A helical glutamate, next to a phenylalanine and about a turn from a lysine, put a negative charge into an otherwise largely hydrophobic site. The target was a bacterial HigA family addiction module antidote protein, and the binder an antibody Fv. Nothing was measured: the complexes were predicted, and each effect on binding was inferred from how their interfaces rated.

The target sequence was: MNLLDYLNWLDANREAFPVKRATKPIPKHPGRVLREEFIDKLGMSQSDLARKLDCRFAKINEILNEKRAITPEFAIQLEALLGLPAETWVSLQAEYDLWRARQRAAG

The starting Fv was: VH: EVQLVESGGGLVQPGGSLRLSCAASGFTLSSYYTHWVRQAPGKGLEWVASISPILDVISYADSVKGRFTISADTSKNTAYLQMNSLRAEDTAVYYCARDGKPVYDPSDYTLSNYIDYWGQGTLVTVSS VL: DIQMTQSPSSLSASVGDRVTITCRASQSISNYLAWYQQKPGKAPKLLIYSASSLQSGVPSRFSGSRSGTDFTLTISSLQPEDFATYYCQQDKTKRLTFGQGTKVEIK

The predicted pose of the binder on its target:
């Protein structure tokens, strides 16, 4: 079962599944992954990254500061540049967004 | 089929220069990290230099910094190692190697990639 | 730089033996560790990546594990083709470092 099939199955079967998420690690925003595993590890600059992705510096900066989501379109650009599949970027964003939504619901 | 073929090794005197080539086939070299890794006779593996052409990232081991230059010609799908001011301790088989695509581990949110293909190596002997 | 200390430097074993090789990192490297096999006159070949993941085409008798900064390569039942030198390599930083190697010889 691939990730998309699994996510669709989860969505279709939400009421059948008890929520047991208390011990799972806090998911990282994909911008933090981009910062830590690419920018910092490789010694890249934010302005170089913005230029290579043909986007404004502000967009990169906002993503790296976890203020802006990674869209599927941007995930495709990241795959072409960095090699990590677009599906992985999208999944990271979805996992973070879901965790954050659950935190808001809990108050 | 992914292949890396090194060439340009040989006998050279101390203080001399040599340029190694790494011809890549079966993949686009500019989209991957390429490493030079050397192995002195009877010794272990030692990383020398790396390049990512698409990212414009280059790094060198301290033992070669200032003497060696890594580069790539994307139109020829080939990486190079220019070796200057050669020393006896540079005697080794020089391997060209490629990182695979990054691998994500969701359990601890780590990304890594590892050398998945190596060339056959080319021997450099620095001797008077 | 991150130092990788490999032990033993060599070992003698018989076909069918369980073989264990260890590698210790000088600092935390998470799962950023690979194992390579090298036969005489040949280039190294990737066996294990991300500390414990088996590379495609590698026999299941090979396994890797991690405990803190200690990493272990295990060959569950040594075969004639497994007599080789084994290296660990960290990829926590792009300044790669290798262990000094472990030669596995026929007893």
């Amino acid at each position: 079962m691939n990730l998309l099939d699994y996510l669709n199955w989860l969505d279709a079967n939400r009421e059948a599944f008890p929520v047991k998420r208390a011990t799972k690690p806090i998911p990282k925003h994909p911008g933090r992954v981009l910062r830590e595993e690419f920018i910092d590890k490789l010694g890249m600059s934010q302005s170089d990254l913005a230029r290579k992705l043909d986007c404004r510096f502000a967009k990169i900066n906002e993503i790296l500061n976890e203020k802006r989501a990674i869209t599927p379109e941007f995930a495709i650009q990241l795959e072409a540049l960095l090699g990590l599949p677009a599906e992985t970027w999208v999944s990271l964003q979805a996992e973070y967004d879901l965790w954050r939504a659950r935190q808001r619901a809990a108050g | 089929e992914v292949q890396l073929v090194e060439s340009g090794g040989g006998l050279v005197q101390p203080g001399g220069s040599l340029r190694l080539s790494c011809a890549a086939s079966g993949f686009t070299l500019s989209s991957y990290y390429t490493h030079w890794v050397r192995q002195a006779p009877g010794k272990g593996l030692e990383w020398v230099a790396s390049i990512s052409p698409i990212l414009d990232v280059i790094s060198y081991a301290d033992s070669v910094k200032g003497r060696f230059t890594i580069s790539a010609d994307t139109s020829k799908n080939t990486a190079y190692l220019q070796m200057n001011s050669l020393r006896a301790e540079d005697t080794a088989v020089y391997y060209c190697a490629r990182d695979g695509k990054p691998v994500y581990d969701p359990s601890d949110y780590t990304l890594s990639n590892y050398i998945d293909y190596w060339g056959q190596g080319t021997l450099v002997t620095v001797s008077s | 730089d991150i130092q990788m200390t490999q032990s033993p430097s060599s070992l003698s074993a018989s076909v069918g033996d369980r073989v264990t090789i260890t590698c210790r990192a000088s600092q935390s490297i998470s799962n950023y560790l690979a194992w390579y096999q090298q036969k005489p006159g040949k280039a190294p070949k990737l066996l294990i990546y991300s500390a414990s993941s088996l590379q495609s085409g590698v026999p299941s008798r090979f396994s890797g594990s991690r405990s803190g900064t200690d990493f272990t390569l295990t060959i569950s039942s040594l075969q004639p083709e497994d007599f080789a030198t084994y290296y660990c390599q960290q990829d926590k930083t792009k300044r790669l470092t290798f262990g000094q190697g472990t030669k596995v010889e026929i007893k």

HC and LC mark the binder's heavy and light chains, each numbered sequentially rather than by an antibody scheme, and residues without a chain label belong to the target. Each variant was built on, and compared with, the best design up to that point, the working design.

The first variant paired HC L55F with HC P102L. HC Leu55, in CDR-H2, had rested against Met44 and Leu81, and HC Pro102, in CDR-H3, against Gly83 and Leu84. The predicted effect was strongly negative. The complex could not be modelled with confidence, perhaps because a larger side chain crowded one of these patches, though the pairing hid which.

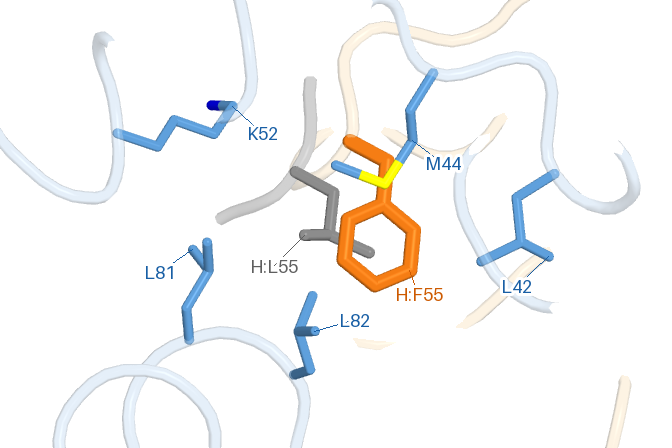
HC L55F beside Met44, Leu81 and Leu82, with the old side chain gray, the new one orange and target residues blue. In every panel, a dashed line is a polar contact in that particular model; the discussion ignores those that don't recur across predictions.

HC P102L was then combined with HC L111R, replacing a CDR-H3 leucine that lay against Glu37, Phe38 and Leu84. Here too the predicted effect was heavily negative, and no reliable pose emerged. Arginine might have paired with Glu37, but it would also have brought charge to two hydrophobic side chains. HC P102L could equally have been responsible.

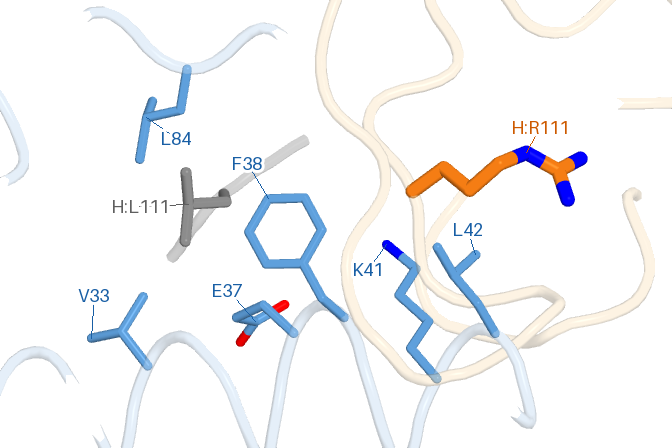
HC L111R, overlaid on the earlier design's pose, near Glu37, Phe38 and Leu84.

The next variant carried HC L55K, at the contact with Met44 and Leu81, and LC Y32R, at a CDR-L1 tyrosine that hydrogen-bonded to Glu37. Together they had a large negative predicted effect, leaving the binding mode uncertain. Burying a lysine against methionine and leucine would probably have been costly, although its share could not be separated from the arginine's.

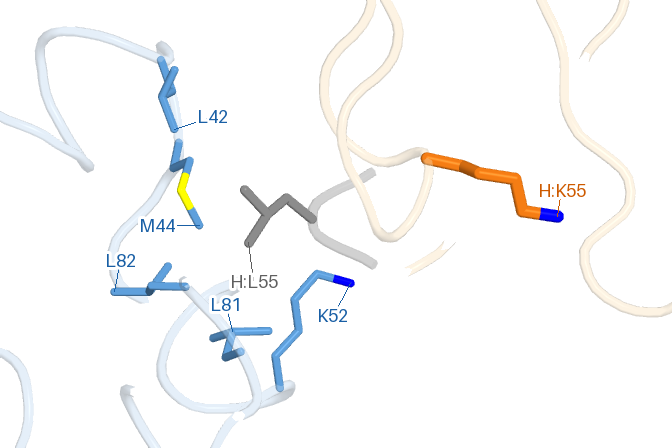
HC L55K on the earlier design's pose, with Met44, Lys52 and Leu81.

HC L55F returned alongside HC Y109I. While HC Leu55 covered Met44 and Leu81, HC Tyr109 in CDR-H3 lay along Pro25, Ile26 and Pro27 and hydrogen-bonded to the Pro25 backbone. The predicted effect was sharply negative, again without a trustworthy pose. Isoleucine lacked the tyrosine's flat face and hydroxyl, but the phenylalanine remained a suspect too.

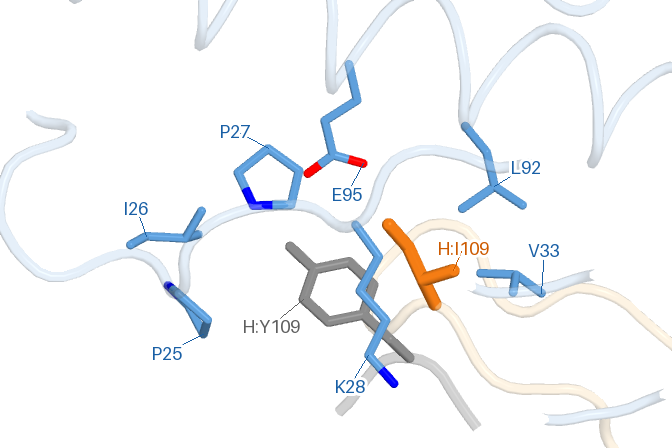
HC Y109I superimposed on the earlier design's pose, beside Pro25, Ile26 and Pro27.

HC L55T changed only the leucine touching Met44 and Leu81. By itself it produced a strongly negative predicted effect, and the Fv could no longer be placed reliably. Threonine is shorter and more polar, which suggested that this patch needed a hydrophobic side chain long enough to reach it.

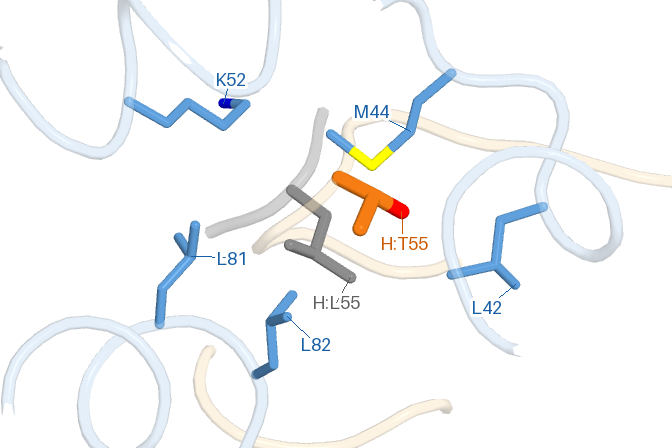
HC L55T with Met44, Leu81 and Leu82 nearby.

Next door, HC D56Y replaced an aspartate that leaned on Lys52 and formed a salt bridge with it. The predicted effect was negative by a wide margin. No dependable pose remained to inspect, but losing the charge pair, adding a bulky ring, or both offered a likely explanation.

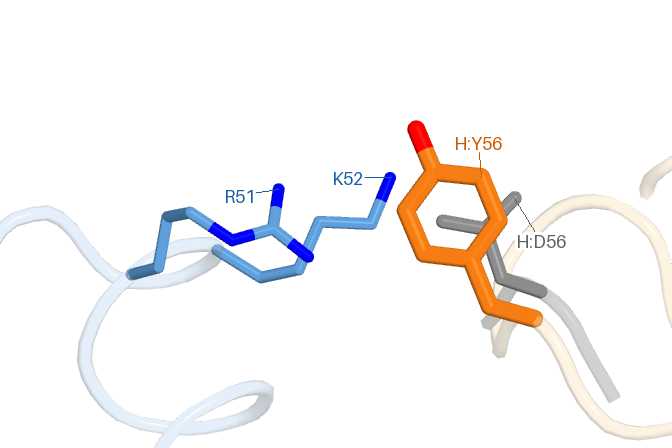
HC D56Y next to Arg51 and Lys52.

HC P102G removed the proline ring that sat on Gly83 and Leu84. This had a plainly negative predicted effect. The glycine made no lasting contact, and its neighbours shifted: HC Tyr104 reached Leu84 as HC Leu111 left it, HC Leu111 gained a backbone hydrogen bond to Glu37, and HC Tyr109 touched Leu92. These gains apparently did not make up for the lost packing and a more flexible loop.

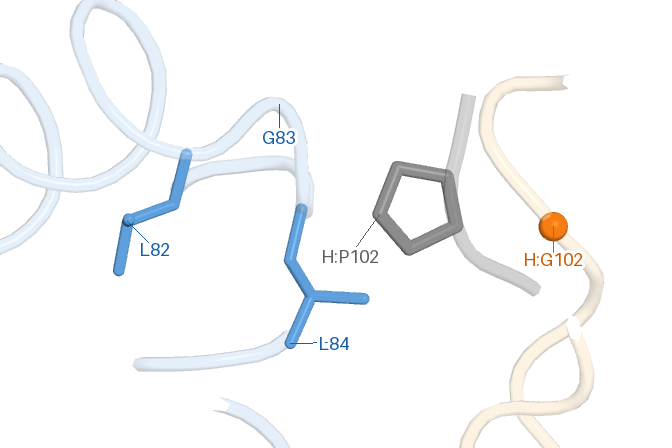
HC P102G opposite Leu82, Gly83 and Leu84.

Still on the starting design, HC D108S altered a CDR-H3 residue with no stable target contact, while HC L111V shortened the side chain against Glu37, Phe38 and Leu84. The predicted effect was positive, and this became the working design. HC Ser108 stayed clear of the target. HC Val111 kept the leucine's partners and made backbone hydrogen bonds to Glu37 and Lys41, while LC Asp91 in CDR-L3 added a salt bridge to Lys41. The smaller side chain may have let the loop settle closer, though removing a negative charge could also have helped.

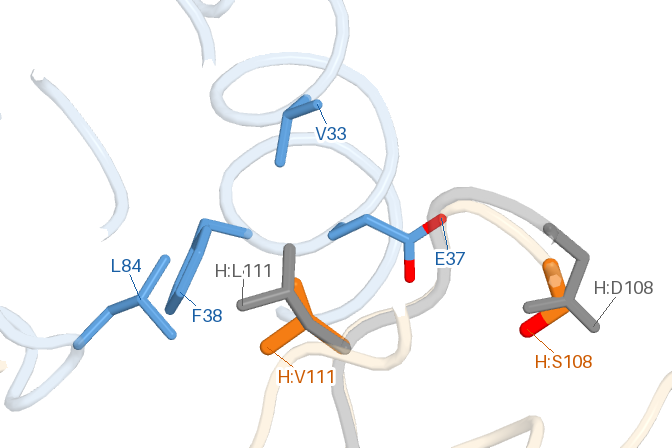
HC L111V and HC D108S, with Val33, Glu37, Phe38 and Leu84 drawn.

HC N113R and LC K94R followed. HC Asn113, in CDR-H3, had no regular partner, and LC Lys94, in CDR-L3, touched Leu42. The pair had a positive predicted effect and was carried forward. HC Arg113 hydrogen-bonded to the Glu37 backbone, and LC Arg94 lay against both Lys41 and Leu42. The added contacts presumably outweighed the repulsion from bringing HC Arg113 near Lys41, but neither mutation was tested alone.

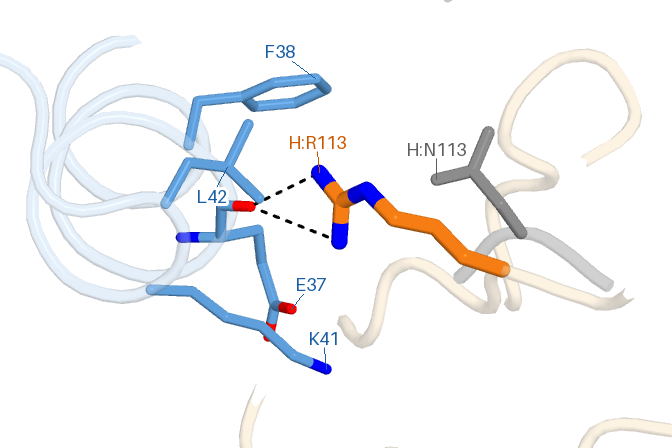
HC N113R among Glu37, Phe38, Lys41 and Leu42.

HC Y104G stripped away the CDR-H3 ring that covered Thr88 and Leu92. Its predicted effect was severely negative. The model offered no convincing arrangement of the complex, consistent with the ring being an anchor, although glycine may also have loosened the loop.

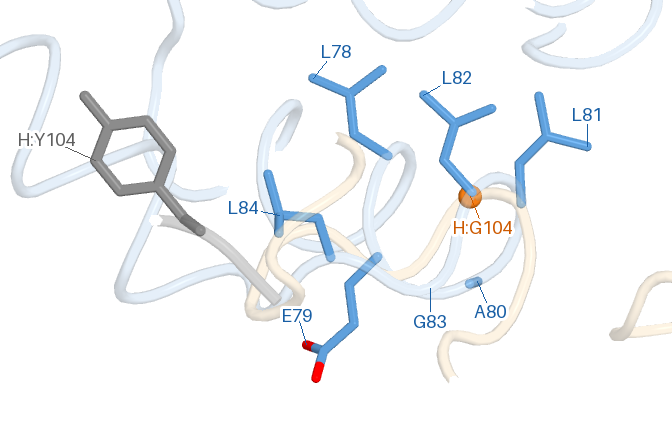
HC Y104G mapped onto the earlier design's pose, with the stretch from Leu78 to Leu84.

HC Y104F took only the hydroxyl from that same tyrosine on Thr88 and Leu92. The predicted effect came out positive, and the mutation joined the working design. HC Phe104 kept both contacts and reached Val33, although HC Lys101 lost touch with Gly83. Taken with the glycine result, this suggested that the mostly nonpolar surface wanted the ring and had little use for a polar tip.

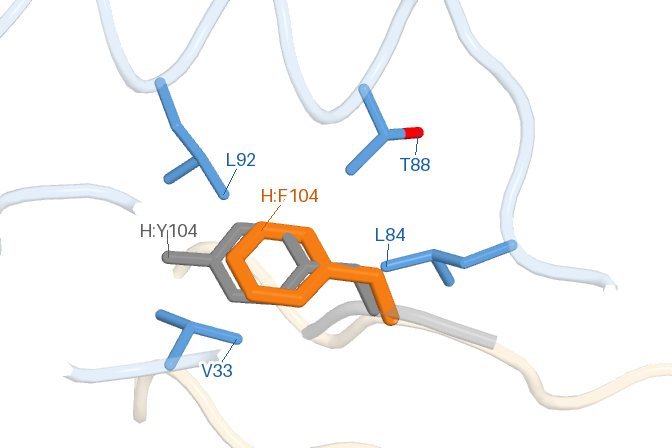
HC Y104F with Val33, Leu84, Thr88 and Leu92.

Another variant combined HC I54V, trimming a CDR-H2 contact with Leu81, and HC F104G, removing the ring on Val33, Thr88 and Leu92. A large negative predicted effect resulted, with no well-defined pose. Glycine at HC 104 had already done as much alone, so little could be learned about the valine.

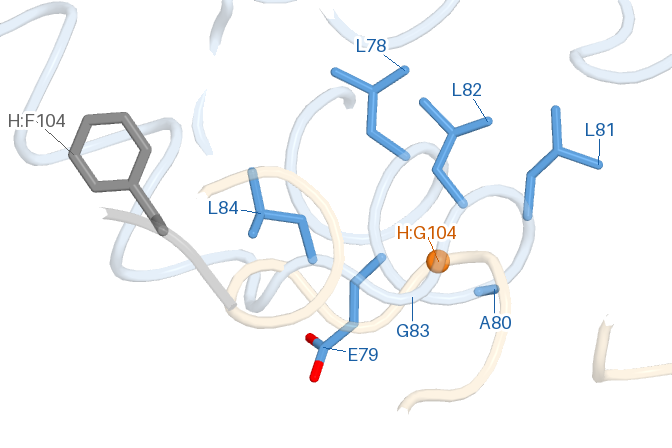
HC F104G laid over the earlier design's pose, near Leu81, Gly83 and Leu84.

HC P102V revisited the proline, which by then touched only Gly83. The predicted effect was essentially neutral, and the working design kept proline. The valine contacted Gly83 and Leu84, HC Phe104 also reached Leu84, and hydrogen bonds involving backbone atoms linked HC Ile54 to Lys52 and HC Tyr109 to Lys28. In exchange, HC Tyr33 left Leu42 and HC Arg113 lost its bond to Glu37. Since valine was tolerated and glycine was not, a compact nonpolar side chain seemed to matter more than proline itself.

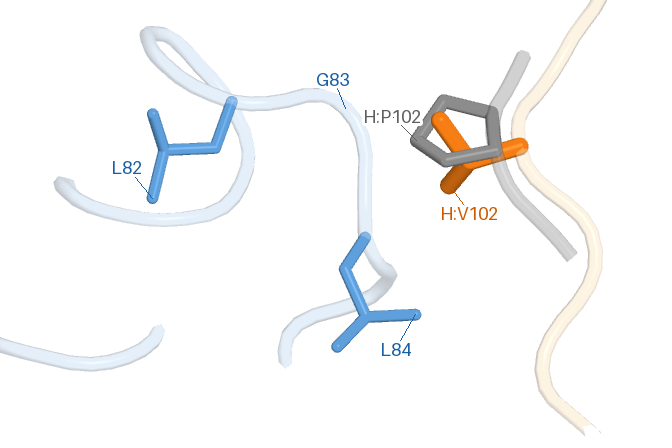
HC P102V facing Leu82, Gly83 and Leu84.

HC Y109W was paired with LC Y32R. HC Tyr109 now lay on Pro27, Lys28 and Leu92, and LC Tyr32 still hydrogen-bonded to Glu37. The predicted effect was strongly negative. Yet the tryptophan kept its contacts and added Val33, and the arginine formed a salt bridge with Glu37. That arginine also sat near Lys41, while HC Arg113 lost its Glu37 bond and a contact with Leu42, and HC Asp56 stopped packing against Lys52. Too much positive charge around Lys41 was a plausible cause, but the larger ring could also have displaced the Fv.

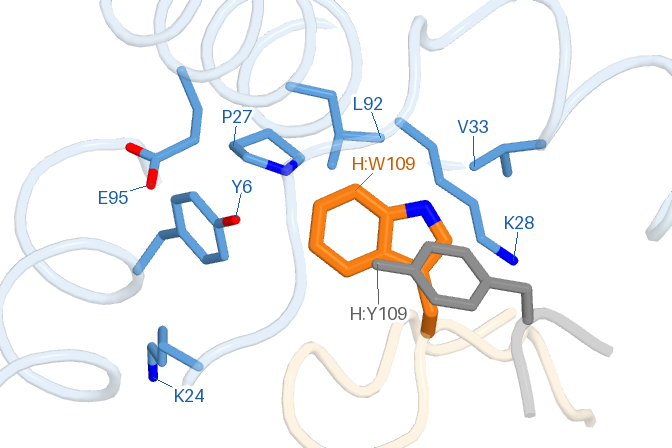
HC Y109W with Pro27, Lys28, Val33 and Leu92.

HC L55V and HC Y109S shrank the leucine on Met44 and Leu81 and the tyrosine on Pro27, Lys28 and Leu92. For this pair the predicted effect was clearly negative. The valine reached only Met44, and the serine only Lys28, with which it made a backbone hydrogen bond. HC Pro102 gained Phe38 and Leu84, but HC Asp56 slipped off its packing with Lys52 and approached the like-charged Asp48, and LC Arg94 no longer packed on Lys41. Reduced hydrophobic coverage, at either position or both, was the likeliest cost.

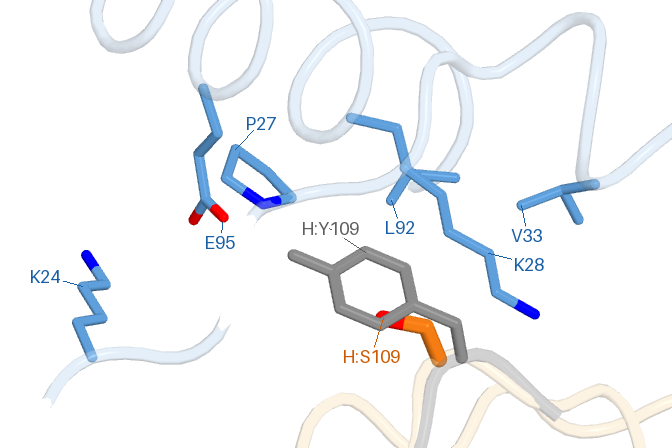
HC Y109S near Pro27, Lys28 and Leu92.

The best design overall therefore carried HC Y104F, HC D108S, HC L111V, HC N113R and LC K94R. Its interface was modelled with confidence, and its predicted binding was far better than at the start.

Its sequence was: VH: EVQLVESGGGLVQPGGSLRLSCAASGFTLSSYYTHWVRQAPGKGLEWVASISPILDVISYADSVKGRFTISADTSKNTAYLQMNSLRAEDTAVYYCARDGKPVFDPSSYTVSRYIDYWGQGTLVTVSS VL: DIQMTQSPSSLSASVGDRVTITCRASQSISNYLAWYQQKPGKAPKLLIYSASSLQSGVPSRFSGSRSGTDFTLTISSLQPEDFATYYCQQDKTRRLTFGQGTKVEIK

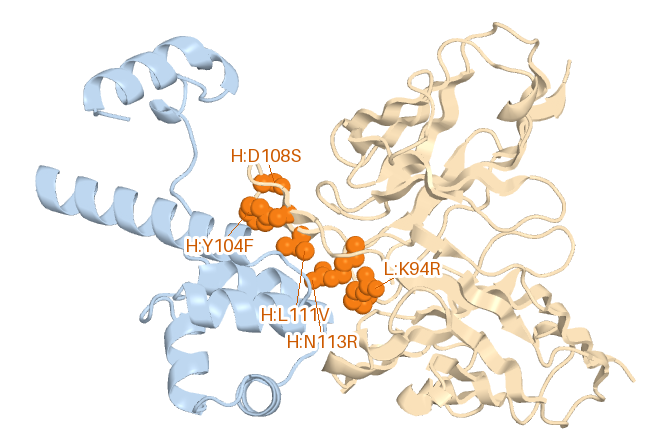
The whole final complex, with the target pale blue, the binder pale orange and the side chains changed from the start as orange spheres.

For this target, the predictions favored well-fitted hydrophobic side chains flanked by matched polar ones. That meant phenylalanine at HC 104 over Val33, Thr88 and Leu92, leucine at HC 55 against Met44 and Leu81, and proline or valine at HC 102 by Gly83. Aspartate at HC 56 suited Lys52, and tyrosine remained the choice at HC 109, on less direct evidence. Around Glu37 and Lys41 they favored valine at HC 111 and arginines at HC 113 and LC 94, all introduced in paired mutations, alongside the retained LC Tyr32 and LC Asp91. They argued against glycine at HC 102 or HC 104, a short polar residue at HC 55 and tyrosine in place of the aspartate facing Lys52, and more tentatively against extra bulk at HC 55 or HC 102 and further positive charge beside Lys41.